User: Which surface of the target, an Xcc1710-like domain-containing protein from Burkholderiales, does this 94-residue minibinder cover?

Target: MKLQPDNSGAHQGITAYGSAFVEVNGIRYTHSIIVMPEGPVRAWPAPSFAALTHACFQDLIQTLSGSAMIELLLFGSGARLRFPSPQLMTPFVERNIALETMDSHAACRTYNILAAEGRRVAAALLVGPDA

Starting binder: NNHRGRRIRVTVFAPDPDDPDSEGVVQISVGGEVFEFPFPRSEKDPRAVMIRGLKKAVKQSKDPINKEVIKAMIEWVRENPGADPKHQRLRAVN

Predicted structure:
Amino acid sequence: MKLQPDNSGAHQGITAYGSAFVEVNGIRYTHSIIVMPEGPVRAWPAPSFAALTHACFQDLIQTLSGSAMIELLLFGSGARLRFPSPQLMTPFVERNIALETMDSHAACRTYNILAAEGRRVAAALLVGPDA
Amino acid sequence: NNHRGRRIRVTVFAPDPDDPDSEGVVQISVGGEVFEFPFPRSEKDPRAVMIRGLKKAVKQSKDPINKEVIKAMIEWVRENPGADPKHQRLRAVN
């Protein structure tokens, strides 16, 4: 059996993470991001858990409403597991988008699994020094 | 259902440098199977982590085709010492 690099360009994959960064396909981001299996990594203007607002989640919904029909959103809550208020989650419930909350590093690992399985998954990750 | 086109991904996630109690994780995904193994902060060689994780995954895999892909990945890593030691995406071609 012979293996070769799988360079199909449709698969965004998380390749590393650390105290205040996440790498996607080897590119390091030190701010919050939205990752989907296809398309570019998007900036998410959500600098920390304490700064989360309805506007942050509206921006996220608008980003997810692009060309892909996302069925599951992984919310990476930063360095610790923290749950957003239920009021912030209402627009996702209304759109039948499941939301799973975990710390950002766990979200990175879970995203890789689900995306590799062909799931229509997005990760919204709090990243940075105040995440 | 043959091994042609079957994909394997391995990622070595380093421990969180700011959390002294954290461990690293090697994650292996192949043909619908997923394996995750912790490794201690004292381990500094991600290539060794990758090979050890792949060997554990061979033992735990329940799919004979996935086992063959994982074994081929071990040999590929040995034959490609200049490749990225923390992340690899490969597919079977023969």

Model: It covers the target's N-terminal segment from Met1 to Asp6, the stretch from Thr15 to Ser19, and a helix bearing Arg109 and Ile113. The binder's fourth strand pairs with the N-terminal segment. Every structure and binding outcome here is computed, and none is measured.

User: True or false: p.Arg91Tyr weakens predicted binding.

Model: False; predicted binding barely shifts. Tyrosine keeps the fourth strand's backbone pairing with target Gln4 and adds a hydrogen bond to it, plus packing against Gln4 and Pro5. The extra contacts bring no evident benefit, so the start remains the incumbent, the best design so far.

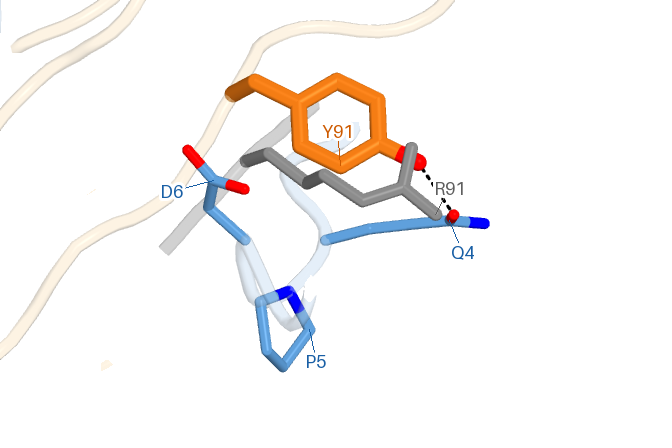
Substitution p.Arg91Tyr, with the old side chain gray, the new one orange, and target Gln4, Pro5 and Asp6 blue. Each close-up shows one of several predicted models, with close polar atoms joined by dashes; some don't hold up in repeat predictions, and the text doesn't count them.

User: Does the p.Val34Ser candidate lose predicted affinity?

Model: No, it gains predicted affinity and becomes the incumbent. Both side chains rest against target Ile113 from the third strand, so the contacts do not explain the gain.

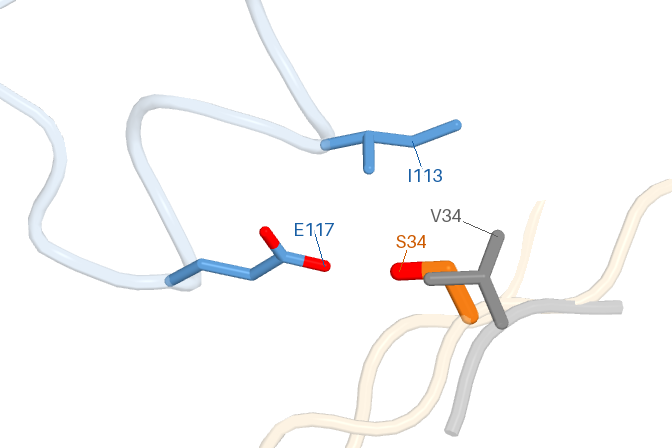
Substitution p.Val34Ser beside target Ile113 and Glu117.

User: Is p.Glu36Ile modelled as worse at binding than the incumbent?

Model: Yes, far worse in the model. Third-strand Glu36 forms a salt bridge with target Arg109, whereas isoleucine leans on target Ile113. Binder Asp18 also loses target Ser19. Removing a negative charge near the arginine is a plausible cause.

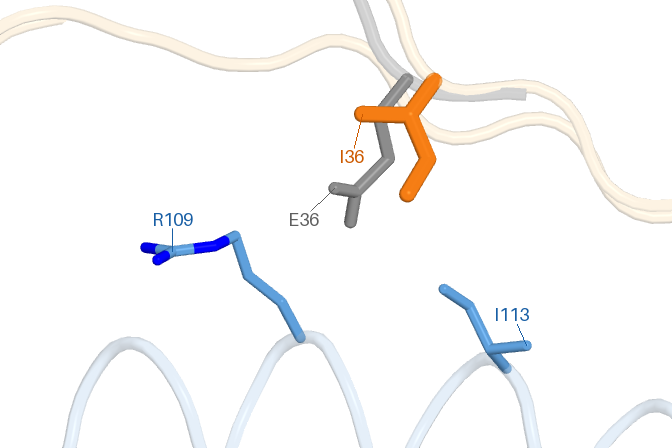
Substitution p.Glu36Ile beside target Arg109 and Ile113.

User: Report the expected binding outcome of p.Thr11Met with p.Arg89Gln.

Model: Binding is expected to be impaired. First-strand position 11 still contacts target Thr15. On the fourth strand, glutamine keeps the backbone pairing with target Asp6 but gives up the salt bridge to it and a hydrogen bond to target His11. Either substitution could be responsible.

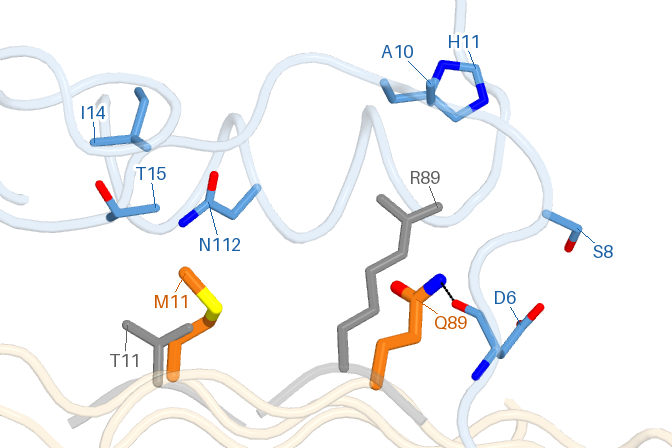
Substitutions p.Thr11Met and p.Arg89Gln near target Asp6, His11 and Thr15.

User: Would ordering p.Arg9Gln give me a better predicted binder?

Model: No, an equivalent one is predicted. Either residue only grazes target His11 and Asn112 from the first strand, which may be why the exchange matters little. The incumbent stays.

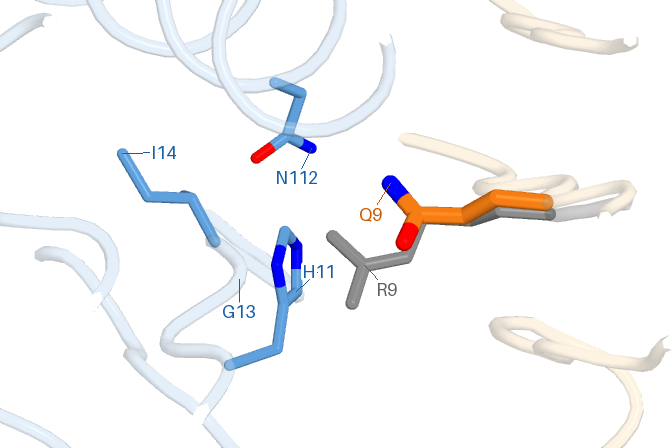
Substitution p.Arg9Gln near target His11, Gly13 and Asn112.

User: True or false: p.Ser29Ala with p.Glu36His weakens computed binding.

Model: True, computed binding is weaker. Second-strand position 29 has little target contact before or after. Histidine trades the salt bridge with target Arg109 for contact with Ile113, as isoleucine does. That suggests the lost charge matters, although the pair leaves the cause open.

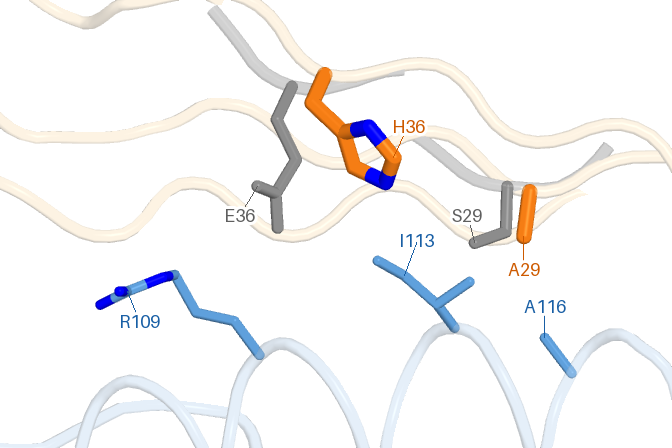
Substitutions p.Ser29Ala and p.Glu36His near target Arg109, Ile113 and Ala116.

User: Does p.Arg4Val with p.Arg9Ile lose predicted affinity?

Model: No, predicted affinity rises, and both join Ser34 in the incumbent. Loop position 4 has no lasting target contact either way, and Ile9 merely brushes target Ala116. The contacts do not account for the gain, and neither substitution can be credited alone.

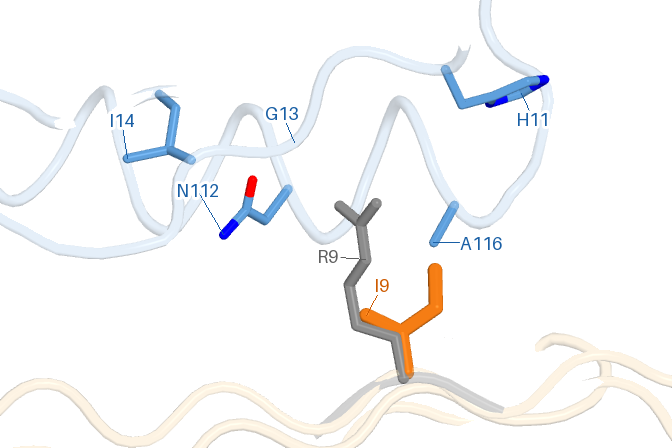
Substitution p.Arg9Ile near target His11, Asn112 and Ala116.

User: Is p.Glu36Tyr predicted to bind worse than the incumbent?

Model: Yes, the prediction is far worse. Tyrosine settles on target Ile113, binder Ser34 loses that contact, and binder Val25 loses target Arg109. Glu36 only skims Arg109 in this incumbent, so a broken salt bridge is an incomplete explanation. Longer-range attraction or crowding around Ile113 may matter.

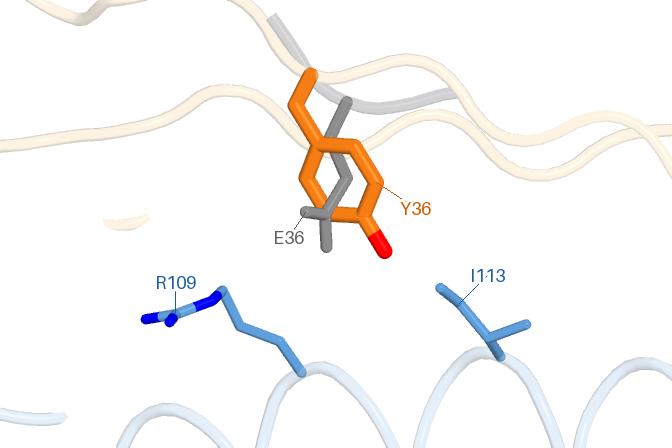
Substitution p.Glu36Tyr beside target Arg109 and Ile113.

User: Report the expected outcome of p.Val93Glu relative to the incumbent.

Model: Expected binding is comparable, so valine stays. Glutamate adds a hydrogen bond to target Gln4 and preserves the fourth strand's pairing with target Lys2. That pairing uses backbone atoms, which may explain the tolerance.

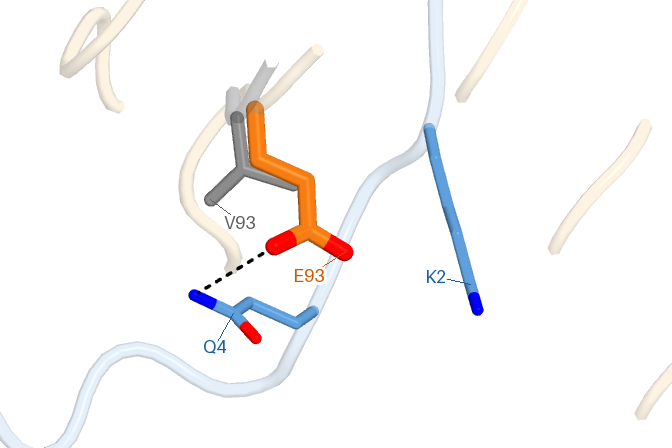
Substitution p.Val93Glu beside target Lys2 and Gln4.

User: Would ordering p.Val69Lys with p.Leu90Lys give me a better predicted binder?

Model: No, a worse one is predicted. Position 69, on the second helix, still meets target Met1. Fourth-strand Lys90 keeps target Leu3 and Gln4 but loses Pro5. Binder His3 and Ala72 also lose Met1, and binder Trp76 loses Leu3. Charges probably suit this nonpolar patch poorly, though neither lysine is assessed alone.

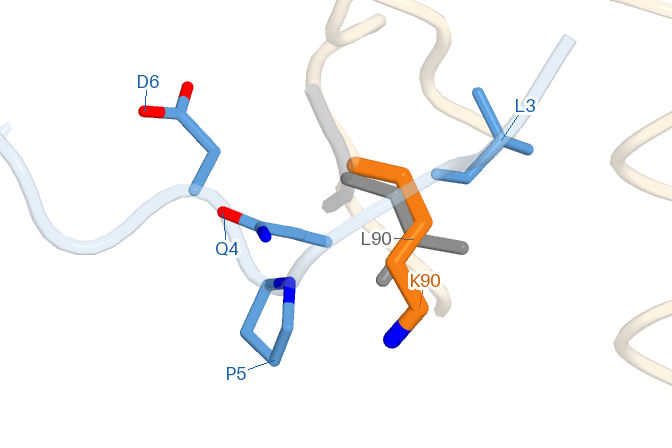
Substitution p.Leu90Lys beside target Leu3, Gln4 and Pro5.

User: True or false: p.Ser34Thr with p.Glu68Ala weakens modelled binding.

Model: True, modelled binding weakens. Position 34 still touches target Ile113, and second-helix position 68 still touches target Met1. Binder Gln27 loses its hydrogen bond to target Asn112, but other polar contacts appear, leaving no clear explanation.

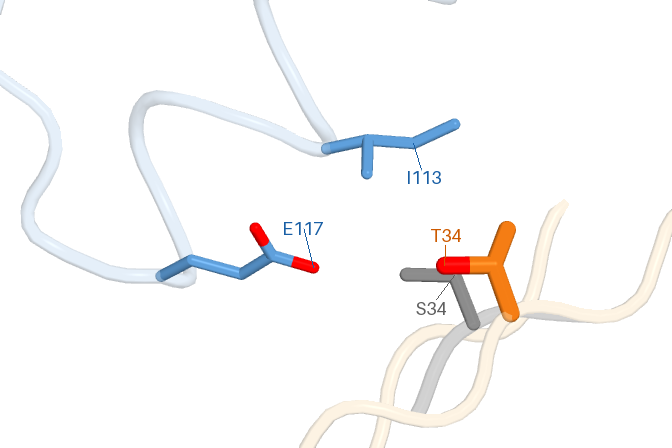
Substitution p.Ser34Thr beside target Ile113 and Glu117.

User: Does the candidate with p.Ser29Ile and p.Arg91Met lose predicted affinity?

Model: No, it gains predicted affinity, and both substitutions carry forward. Where Ser29 hardly reaches the target helix, isoleucine packs against its Asn112 and Ile113. Met91 keeps the backbone pairing but gives up a salt bridge to target Asp6, while binder Asp16 gains hydrogen bonds to target Ser19. Better packing on the helix is a plausible contributor, though its effect is not isolated.

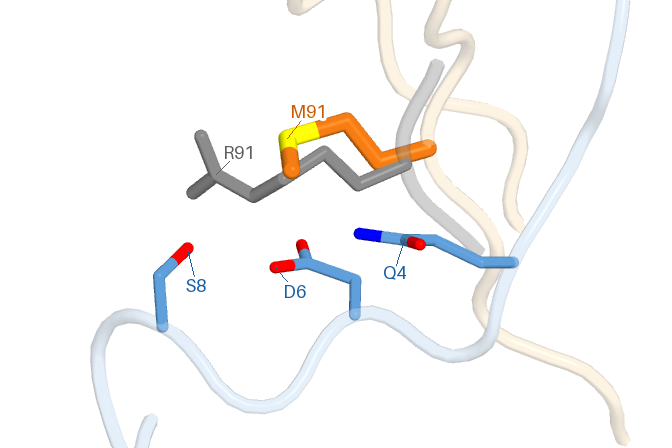
Substitution p.Arg91Met beside target Gln4, Asp6 and Ser8.

User: Is p.Phe13Asn computed to bind worse than the incumbent?

Model: Yes, computed binding is far worse. From the first strand, Phe13 spans target Ile14, Thr15, Ala16, Tyr17 and Arg109. Asparagine retains only Tyr17, adding a hydrogen bond to its backbone. A small polar group apparently cannot replace the ring's broad packing.

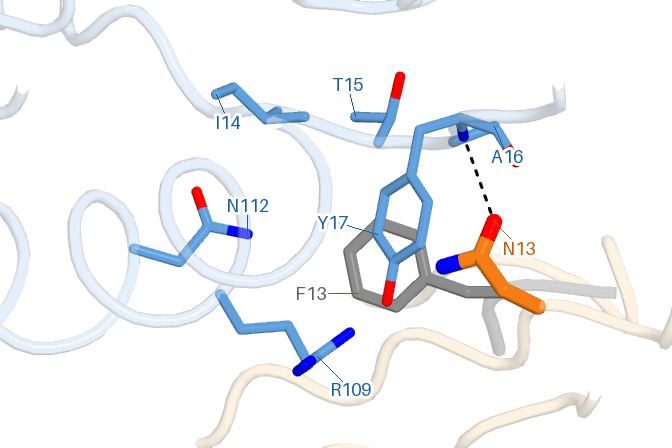
Substitution p.Phe13Asn near target Ile14 to Tyr17 and Arg109.

User: Report the expected binding outcome of p.Ile8Val with p.Phe13Arg.

Model: Binding is expected to be severely impaired. This candidate cannot be placed reliably on the target, so its contacts are unknown. First-strand Ile8 only grazes target Leu3 in the incumbent, making loss of the Phe13 ring the likelier cause, consistent with the asparagine result.

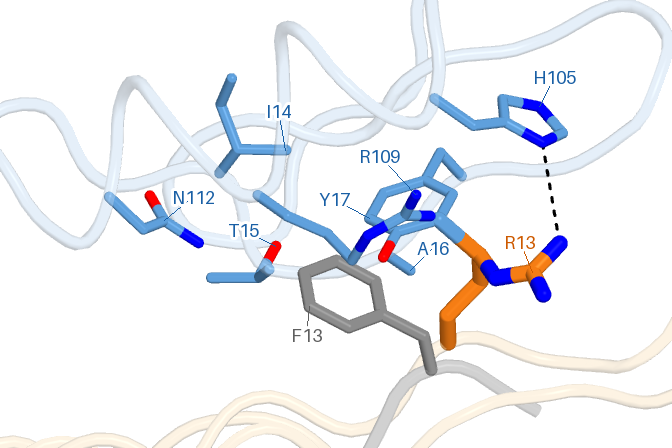
Substitution p.Phe13Arg near target Ile14 to Tyr17 and Arg109.

User: Would ordering p.Gln27Trp with p.Arg89Tyr give me a better predicted binder?

Model: No, a much worse one is predicted, with no dependable bound arrangement. In the incumbent, second-strand Gln27 hydrogen-bonds to target Asn112 and the backbone of Arg109, while Arg89 forms a salt bridge with target Asp6. Bulky rings may disrupt these polar sites, but their separate effects are unknown.

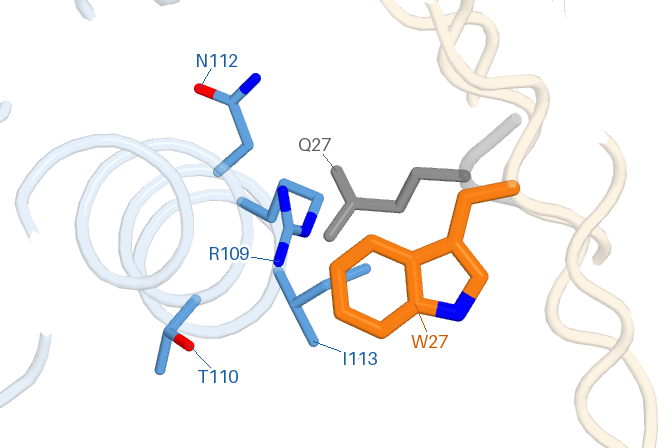
Substitution p.Gln27Trp near target Arg109, Asn112 and Ile113.

User: True or false: p.Ala72Lys with p.Arg89His weakens predicted binding.

Model: False; predicted binding hardly moves, and the incumbent stays. Second-helix Lys72 keeps alanine's contacts with target Met1 and Leu3. His89 retains the backbone pairing with target Asp6, exchanges the salt bridge for a hydrogen bond, and rests against target His11. That salt bridge therefore seems replaceable.

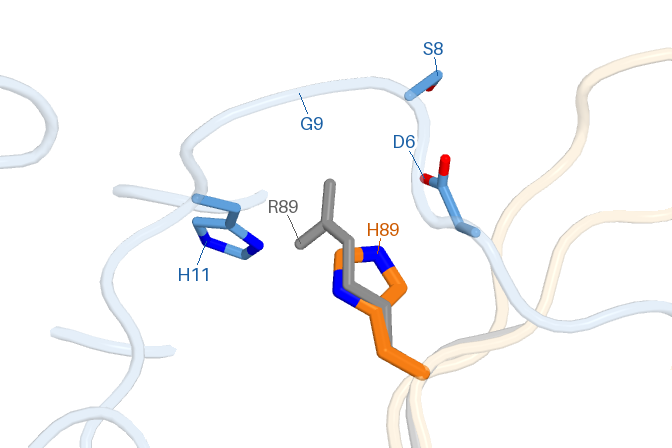
Substitution p.Arg89His near target Asp6, Ser8 and His11.

User: Does p.Asp16Ser with p.Glu68Lys lose predicted affinity?

Model: No, predicted affinity is preserved, though neither substitution is kept. Loop position 16 loses its hydrogen bonds to target Ser19, but binder Asp18 gains one, perhaps compensating. Position 68 contacts target Met1 with either charge.

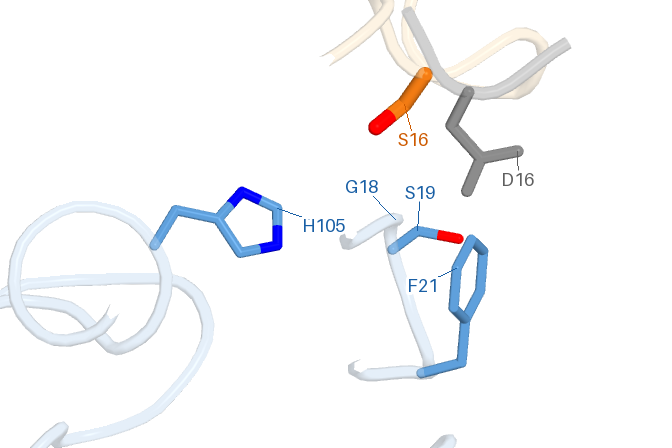
Substitution p.Asp16Ser beside target Gly18 and Ser19.

User: Which candidate is best overall?

Model: The one carrying p.Arg4Val, p.Arg9Ile, p.Ser29Ile, p.Val34Ser and p.Arg91Met. It is predicted to bind far better than the start, and its interface is modelled with confidence.

Final binder: NNHVGRRIIVTVFAPDPDDPDSEGVVQIIVGGESFEFPFPRSEKDPRAVMIRGLKKAVKQSKDPINKEVIKAMIEWVRENPGADPKHQRLMAVN

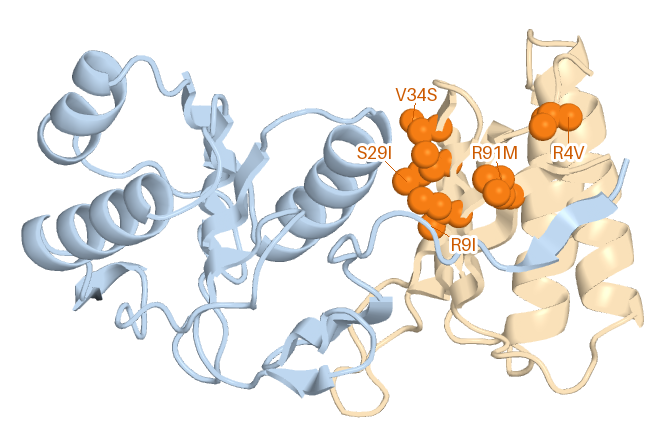
The final complex, with the target pale blue, the binder pale orange, and side chains that differ from the start as orange spheres.

User: What does this target want from a binder?

Model: The predictions favor a strand whose positions 89, 91 and 93 pair through the backbone with target Asp6, Gln4 and Lys2. Side chains at 91 and 93 can vary. Position 89 accommodates arginine or histidine, while glutamine and tyrosine appear only in pairs that fare worse. Alongside, binder Val69, Met73, Trp76 and Leu90 give target Met1 and Leu3 a nonpolar cover.

Across the rest of the interface, the predictions favor the broad ring of binder Phe13, the hydrogen-bonding Gln27, and acidic Glu36 near target Arg109. Beside target Ile113, they prefer small, polar serine to valine at 34, and possibly a larger nonpolar residue at 29. Replacing the binder's peripheral arginines at 4 and 9 with valine and isoleucine is also favored as a pair, for unclear reasons.

The predictions argue against replacing Phe13 or Glu36 and, less certainly, against tryptophan at 27 or lysines together at 69 and 90.